# Designing a minibinder for a DUF1203 domain-containing protein

The target is a DUF1203 domain-containing protein from Actinomycetes.

Target sequence: MTHTDTQDFALRFEPLPASLAAHATRTFVDEDGGLPLRCCLRDSRPGERVALAGVTPDGPQGAYRETGPVFLHAAGCSGPAHQGYPEDFRRRTQVFRAYNHAGVIVGGAVAPPGSGQEEVAGRLLADTDVAFLQTRNVVFGCYMLTIRREPQETPTA

Starting binder: MTEEEIREFARRFIERVKEYGFPFSIEELRKIKSLSEAKRFLKEKLGEEKVPQYNGDILEYLLLENQ

Computed backbone of the complex, before any changes:
Amino acid sequence: MTHTDTQDFALRFEPLPASLAAHATRTFVDEDGGLPLRCCLRDSRPGERVALAGVTPDGPQGAYRETGPVFLHAAGCSGPAHQGYPEDFRRRTQVFRAYNHAGVIVGGAVAPPGSGQEEVAGRLLADTDVAFLQTRNVVFGCYMLTIRREPQETPTA
Amino acid sequence: MTEEEIREFARRFIERVKEYGFPFSIEELRKIKSLSEAKRFLKEKLGEEKVPQYNGDILEYLLLENQ
Repeated sequence: MTHTDTQDFALRFEPLPASLAAHATRTFVDEDGGLPLRCCLRDSRPGERVALAGVTPDGPQGAYRETGPVFLHAAGCSGPAHQGYPEDFRRRTQVFRAYNHAGVIVGGAVAPPGSGQEEVAGRLLADTDVAFLQTRNVVFGCYMLTIRREPQETPTA
Repeated sequence: MTEEEIREFARRFIERVKEYGFPFSIEELRKIKSLSEAKRFLKEKLGEEKVPQYNGDILEYLLLENQ
């Protein structure tokens, strides 16, 4: 599933915690579906109840940390059903922002709609100074997801 | 930012939407009260092919301001 070339790591696509919906400013029944739900990394289906919440994605403090609105399930989210880049999100142009371990933006790329998102993510994360990526929509920069290298097995401590 | 601060930013942004080159007016935006109205408005103004792009971006700001 992942479209990664010659890299030595897998990608982890991270949802937002569903518990953030407890702080929603509004909830709606989404009759038509199609809203990007960051807690399960898919678009809403017709009839689902969704929450609009202000979110500061996890990361180091600093000038590059941003708060903005996102859609989530209003209640009862089971998280992502799939491990790869969200198929429903492929139809949106994304800015990939590369953050170092101090939360400073040190790189980035724009990925158009399509199948190239994993390749972009893999190239950015191949730089070991990059700790994580965020993808964000083009015009207003609303957060979509975080991407990290898949963690290595934890050494016995 | 708190959720209140996000709402204030959305309100200010919608008031200046003309300055950002979007093809709609503040009066039109202020009439939008529901999710269905917001989706229909953006589809009609920006085109059906652009719906996925802006229903995860501009739509959140519209709905944050208009309640």

All structures and outcomes here come from computer prediction, and none from an assay.

## Helix 4 and its neighbors in helix 1

Trial 1 is Y61L. The binder's Tyr61, in helix 4, lies against target Pro69, Phe140 and Cys142. Predicted affinity rises, and this variant becomes the current lead. Leu61 keeps Pro69 and Phe140 but lets go of Cys142. Nearby, binder Glu60 gains a hydrogen bond to the backbone of target Phe71, while binder Leu63 loses contact with that residue. This largely nonpolar patch may prefer a side chain without a hydroxyl, which is costly to bury unpaired.

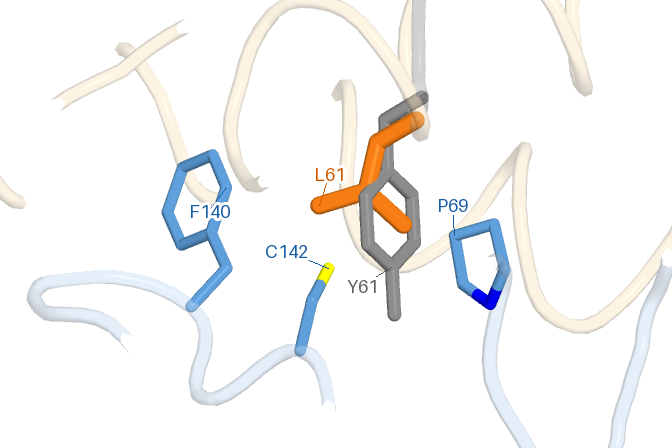
Y61L beside target Pro69, Phe140 and Cys142, with the old side chain in gray, the new one in orange and target residues in blue. Each close-up shows one of several predicted models, with close polar atoms joined by dashes; the text goes by what most predictions agree on, which may be fewer bonds.

Trial 2 combines Y20E/L63F. Binder Tyr20, in helix 1, touches target Phe140, while Leu63 rests on target Phe28 and hydrogen-bonds through the backbone to target Arg26. Predicted affinity falls sharply, and the model cannot place the binder reliably. A charge beside the target's Phe140 could be responsible, as could a rigid ring crowding its Phe28, but the two changes cannot be separated.

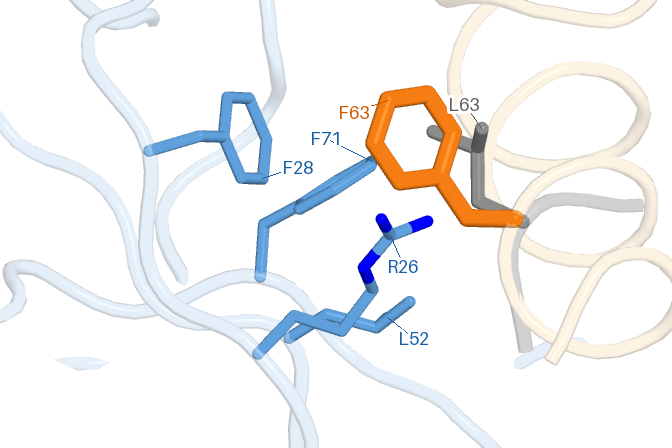
L63F with target Arg26, Phe28, Leu52 and Phe71.

Trial 3, R16L, replaces a helix 1 arginine that has no consistent contact with the target in the current lead. The result is a large decrease in predicted affinity, with no dependable binding mode. Direct contacts don't explain it. Perhaps the binder needs a polar side chain here to keep helix 1 properly arranged.

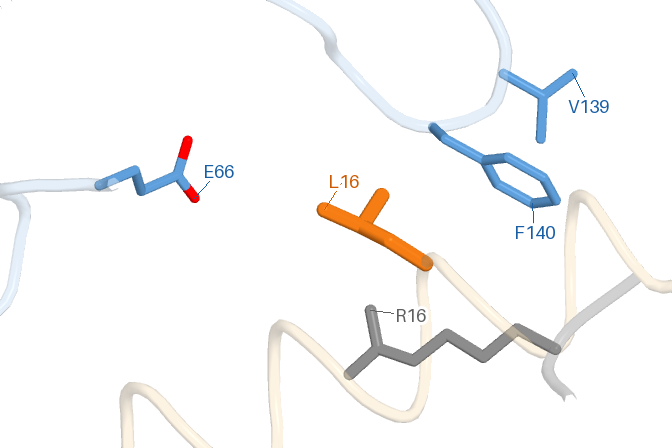
R16L, overlaid on the earlier design's pose, near target Glu66, Val139 and Phe140.

Trial 4 makes the conservative change I58V in helix 4, where binder Ile58 sits against target Phe140. Predicted affinity falls steeply, and the docking becomes uncertain. Valine is only one carbon smaller, so the fit against that ring, or within the binder's own core, seems to need isoleucine's full reach.

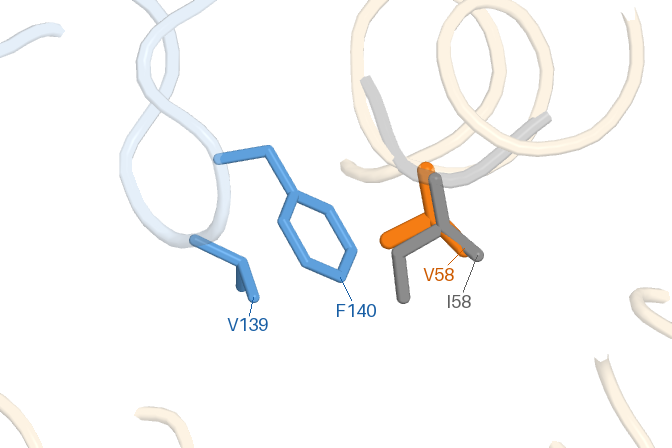
I58V beside target Val139 and Phe140.

Trial 5 pairs that change with another, as P52W/I58V. Binder Pro52, early in helix 4, contacts target Arg91 and makes a backbone hydrogen bond to target Arg92, while Ile58 meets target Phe140. Again predicted affinity decreases greatly, and no trustworthy complex emerges. I58V does this much alone, so all we learn about tryptophan is that it fails to compensate.

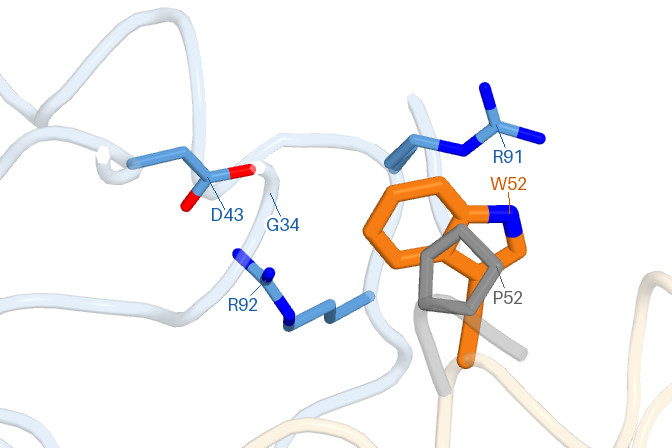
P52W with target Gly34, Asp43, Arg91 and Arg92.

## Helix 4 at the target's Pro69 and Phe71

Trial 6 is E60A. Binder Glu60 forms a salt bridge with target Arg38, hydrogen-bonds to the backbone of target Phe71, and lies along target Leu52, Pro69, Val70 and Phe71. Predicted affinity decreases, so the current lead stands. Ala60 still touches Leu52, Pro69 and Phe71, but it cannot make the polar interactions, which probably accounts for the loss. Other contacts shuffle too: binder Ser36 and Lys39 pick up target Asp32, while binder Lys33 loses its backbone hydrogen bond to target Arg26.

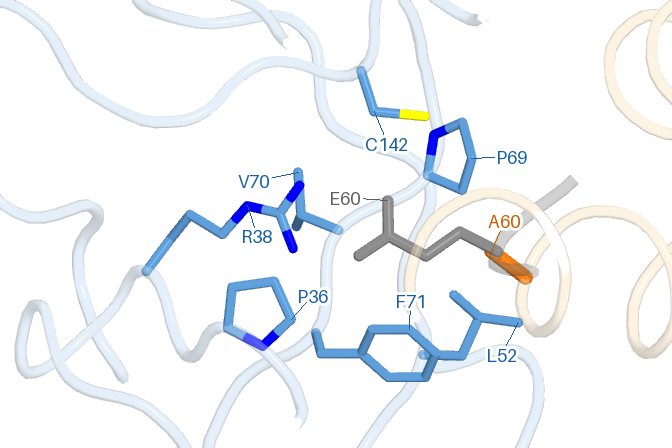
E60A among target Arg38, Leu52, Pro69, Val70 and Phe71.

Trial 7 tries E60W, exchanging the same glutamate, with its salt bridge to target Arg38 and its hydrogen bond to target Phe71, for a large aromatic. Predicted affinity falls a long way, leaving the binder without a well-defined position. Tryptophan gives up the charge pairing as alanine does, and is probably also too bulky for the space under helix 4.

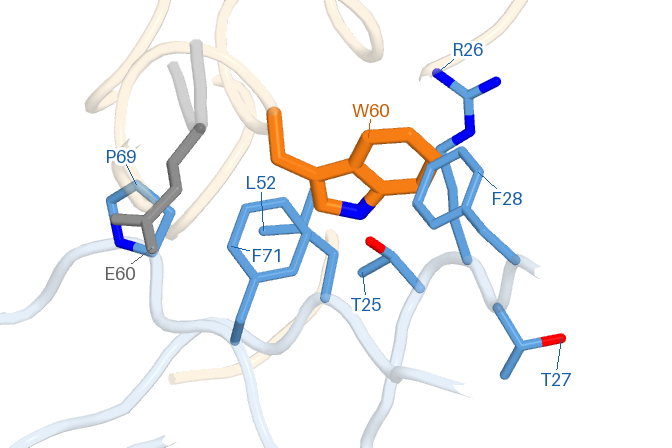
E60W, overlaid on the earlier design's pose, near target Phe28, Leu52, Pro69 and Phe71.

Trial 8 is A10K/E60A. Binder Ala10, in helix 1, has no regular target contact, and Glu60 holds the interactions with target Arg38 and Phe71 just described. Predicted affinity rises sharply, and the pair joins Leu61 in the current lead. The binder shifts on the target. Ala60 touches target Pro69 and Phe71, binder Met1 reaches target Gly54 and Pro69, and binder Phe9 also meets Pro69. In exchange, binder Lys33 loses target Arg26, and binder Leu35 and Asn55 lose target Leu35.

Since E60A alone lowers predicted affinity, Lys10 makes the difference in this background, even though it has no steady target contact itself. It may act indirectly, by altering how helix 1 sits. A10K is not tested alone, so whether it needs Ala60 is unknown.

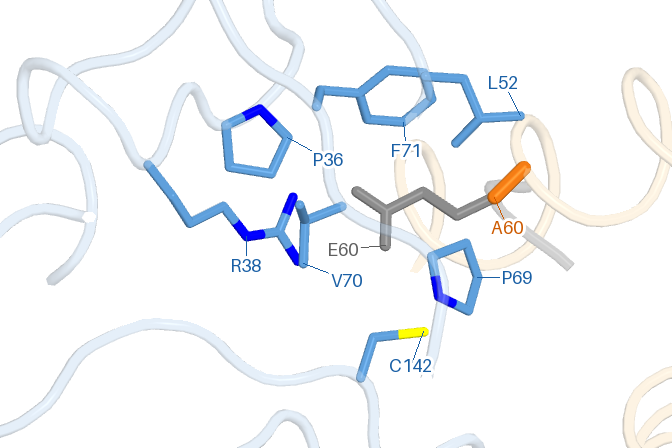
E60A, as part of A10K/E60A, among target Arg38, Leu52, Pro69 and Phe71.

Trial 9, E5Q, removes the charge from a helix 1 residue that touches target Thr67. Predicted affinity is essentially unchanged, and the current lead keeps Glu5. Gln5 makes the same contact, suggesting that the charge matters little at this spot.

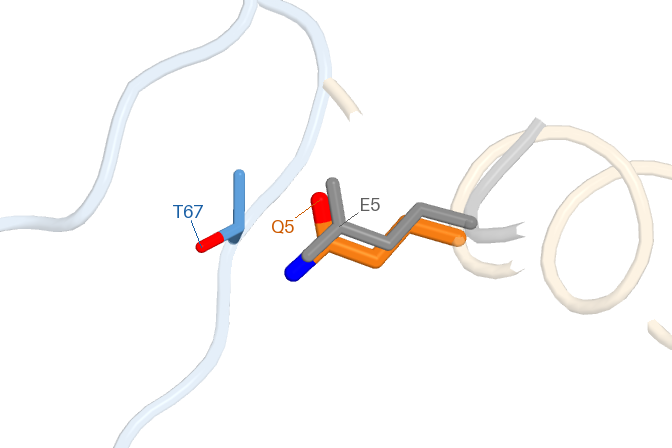
E5Q next to target Thr67.

Trial 10 returns to helix 4 with A60K, where binder Ala60 rests on target Pro69 and Phe71. A large fall in predicted affinity follows, and the model settles on no clear arrangement. Lysine would put a long, positive side chain near target Arg38, the former partner of Glu60, so repulsion and crowding are both plausible.

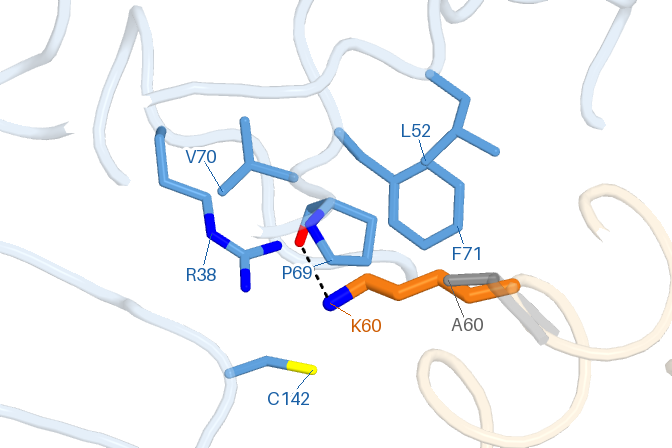
A60K with target Arg38, Leu52, Pro69 and Phe71.

Trial 11, A60L, puts a larger nonpolar side chain at that same contact with target Pro69 and Phe71. Predicted affinity decreases steeply, again without a reliable pose. Charge cannot be the cause this time. Taken together, the variants suggest a tight site that accepts alanine, and accommodates glutamate perhaps because its carboxylate finds polar partners.

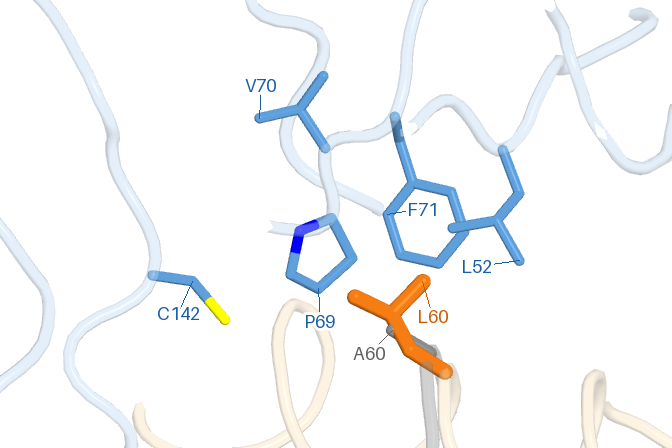
A60L with target Leu52, Pro69, Val70 and Phe71.

Trial 12 changes the far end of helix 4 with L63M/L64N. Binder Leu63 covers target Phe28, Leu52 and Phe71, and Leu64 covers target Leu52 and Pro69. Predicted affinity falls heavily. Met63 keeps Phe28 and Leu52 and engages target Arg26, but misses Phe71, while Asn64 only grazes target Thr25, Leu52 and Pro69. Binder Met1 and Phe9 also lose their hold around target Pro69. A polar amide on this greasy surface is a likely cause, though the methionine may contribute.

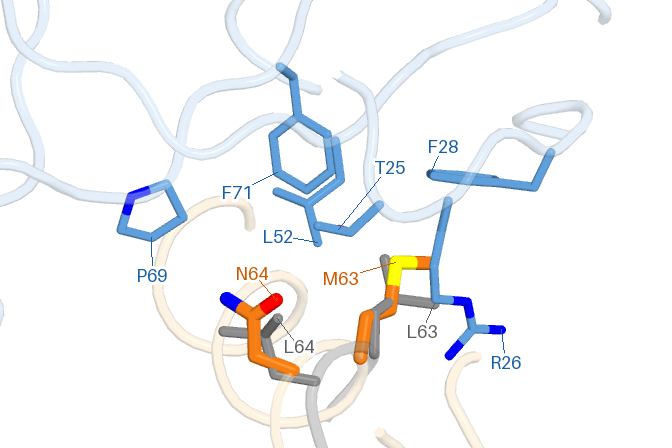
L63M/L64N against target Arg26, Phe28, Leu52, Pro69 and Phe71.

## The target's Phe140 loop and the surface beside it

Trial 13 is F22K/G56I. Binder Phe22, in the loop after helix 1, lies on target Val139 and Phe140, and Gly56, in helix 4, just brushes target Leu35, Pro36 and Phe71. Predicted affinity decreases by a wide margin, and the binder's placement becomes unreliable. Either change could be to blame: one puts a charge into a hydrophobic contact, and the other adds bulk where the helix runs close to the target.

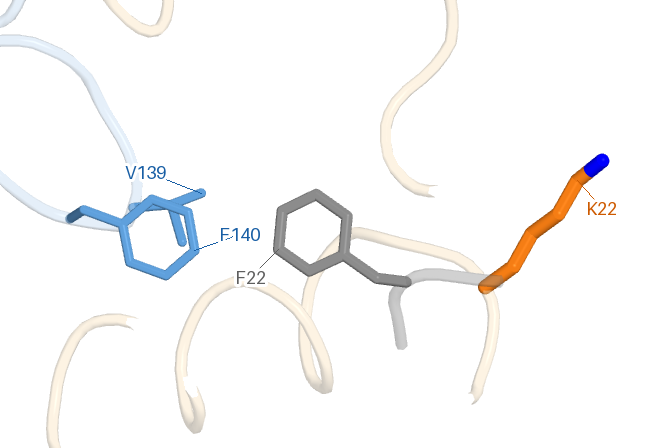
F22K, overlaid on the earlier design's pose, beside target Val139 and Phe140.

Trial 14 makes a single change at that glycine, G56T, altering the same light contact with target Leu35, Pro36 and Phe71. Predicted affinity falls sharply. Thr56 does press against Pro36 and Phe71, but binder Tyr54 loses target Phe140, and binder Asn55 loses its hydrogen bond to the backbone of target Gly34. The branched side chain probably wedges helix 4 away from those partners, as isoleucine might too. A new contact can cost more than it brings.

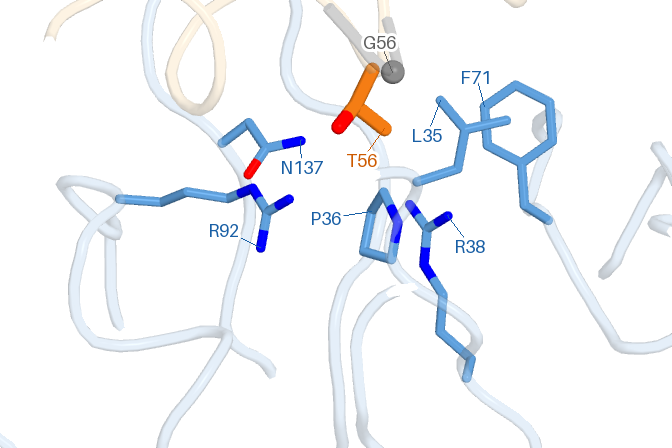
G56T with target Leu35, Pro36, Arg38 and Phe71.

Trial 15, F13L, shrinks a helix 1 residue that meets target Phe140 ring to ring. The decrease in predicted affinity is large. Leu13 has no lasting target contact, and binder Met1 and Phe9 come away from target Pro69, with Met1 also leaving target Gly54. The aromatic ring seems to anchor helix 1, so its loss is felt as far as the N-terminus.

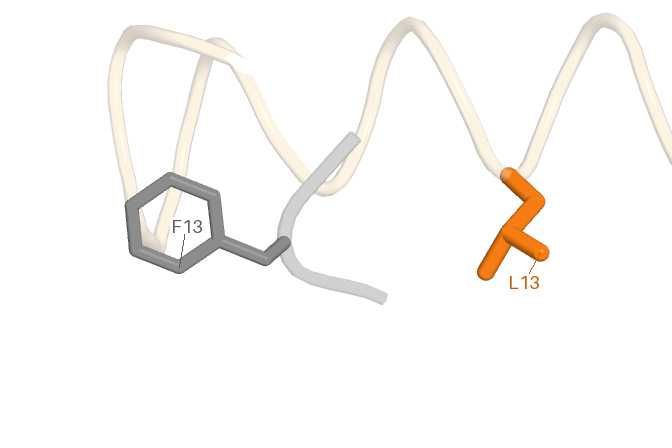
Close-up of F13L, with the old binder overlaid on the new pose and no target residues drawn.

Trial 16 is R16S. In the current lead, binder Arg16 now lies against target Val139 and Phe140. Predicted affinity falls. Ser16 retains Phe140 but not Val139, presumably because it is too short. The loss is milder than with leucine, which would fit a position that prefers a long, polar side chain, although the two changes are made in different backgrounds.

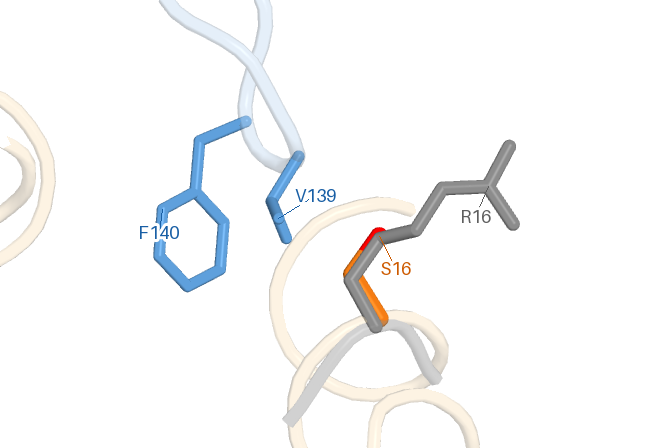
R16S beside target Val139 and Phe140.

Trial 17 reverses a charge in helix 4 with D57K. Binder Asp57 hydrogen-bonds to target Asn137 and nestles against it and target Phe140 and Cys142. Predicted affinity decreases drastically, and no convincing complex is found. A short carboxylate appears well suited to this loop, where in the starting design it also hydrogen-bonds to the target backbone from Val139 to Cys142. Lysine cannot accept hydrogen bonds with its charged amine, and it would bring positive charge toward target Arg38.

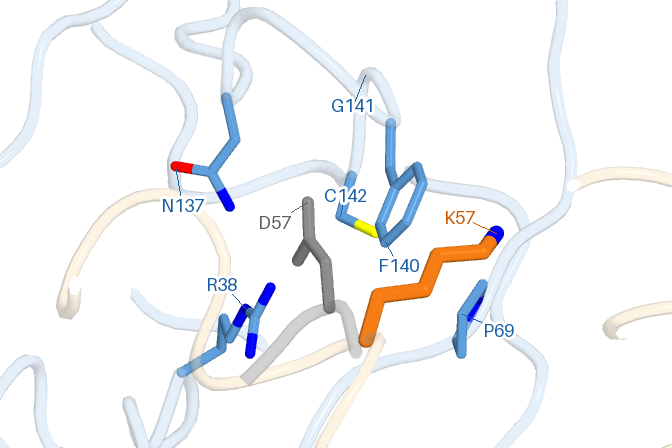
D57K with target Arg38, Asn137, Phe140, Gly141 and Cys142.

Trial 18 is L61F. Binder Leu61 no longer touches the target consistently in the current lead. Predicted affinity increases, and Phe61 is carried forward. The new ring has no steady target contact either, although binder Met1 gains a backbone hydrogen bond to target Thr25. The contacts offer little explanation, but better packing inside the binder is one possibility. Small size is unlikely to be what helped in trial 1, since phenylalanine, like leucine, improves on its predecessor. Both lack tyrosine's hydroxyl.

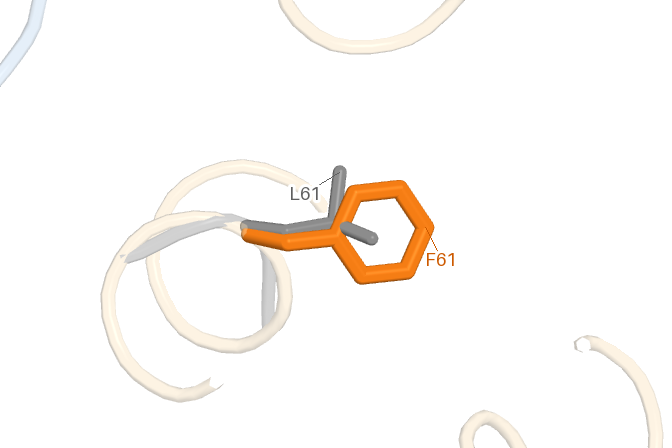
Close-up of L61F, with no target residue near enough to be drawn.

## What the target wants from a binder

The best design overall is the one from trial 18, carrying A10K/E60A/Y61F relative to the start. Its predicted affinity is far higher than the starting binder's, and its interface is modelled with confidence.

Final binder: MTEEEIREFKRRFIERVKEYGFPFSIEELRKIKSLSEAKRFLKEKLGEEKVPQYNGDILAFLLLENQ

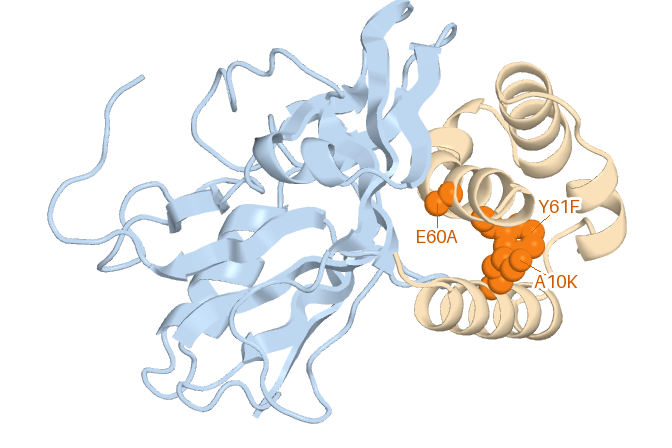
The final complex, with the target in pale blue, the binder in pale orange and side chains that differ from the start as orange spheres.

The predictions favor a hydrophobic cluster around target Val139 and Phe140, built from binder Phe13, Val17, Tyr20, Phe22, Tyr54 and Ile58. Single changes support keeping the ring at 13 and the full isoleucine at 58. Alongside, they favor the long side chain of binder Arg16, which hydrogen-bonds to the backbone of target Val139, and the short acid Asp57, which bonds to target Asn137.

Along helix 4, the predictions favor glycine at 56 and, in combination with Lys10, alanine at 60. Binder Leu63 and Leu64 cover target Phe28, Leu52, Pro69 and Phe71, though these leucines are changed only in pairs of changes. Lys10 and a nonpolar residue at 61, preferably phenylalanine, appear to help indirectly, while position 5 accepts glutamate or glutamine. The modelled interface also includes binder Lys39 paired with target Asp30 and binder Gln53 hydrogen-bonded to target Thr93, neither of which is tested.

The predictions argue against shrinking the side chains that meet target Phe140, adding a branched residue at 56, placing leucine or tryptophan at 60, or putting lysine at 57 or 60, near target Arg38. More tentatively, they also discourage polar replacements at binder positions 20, 22 and 64.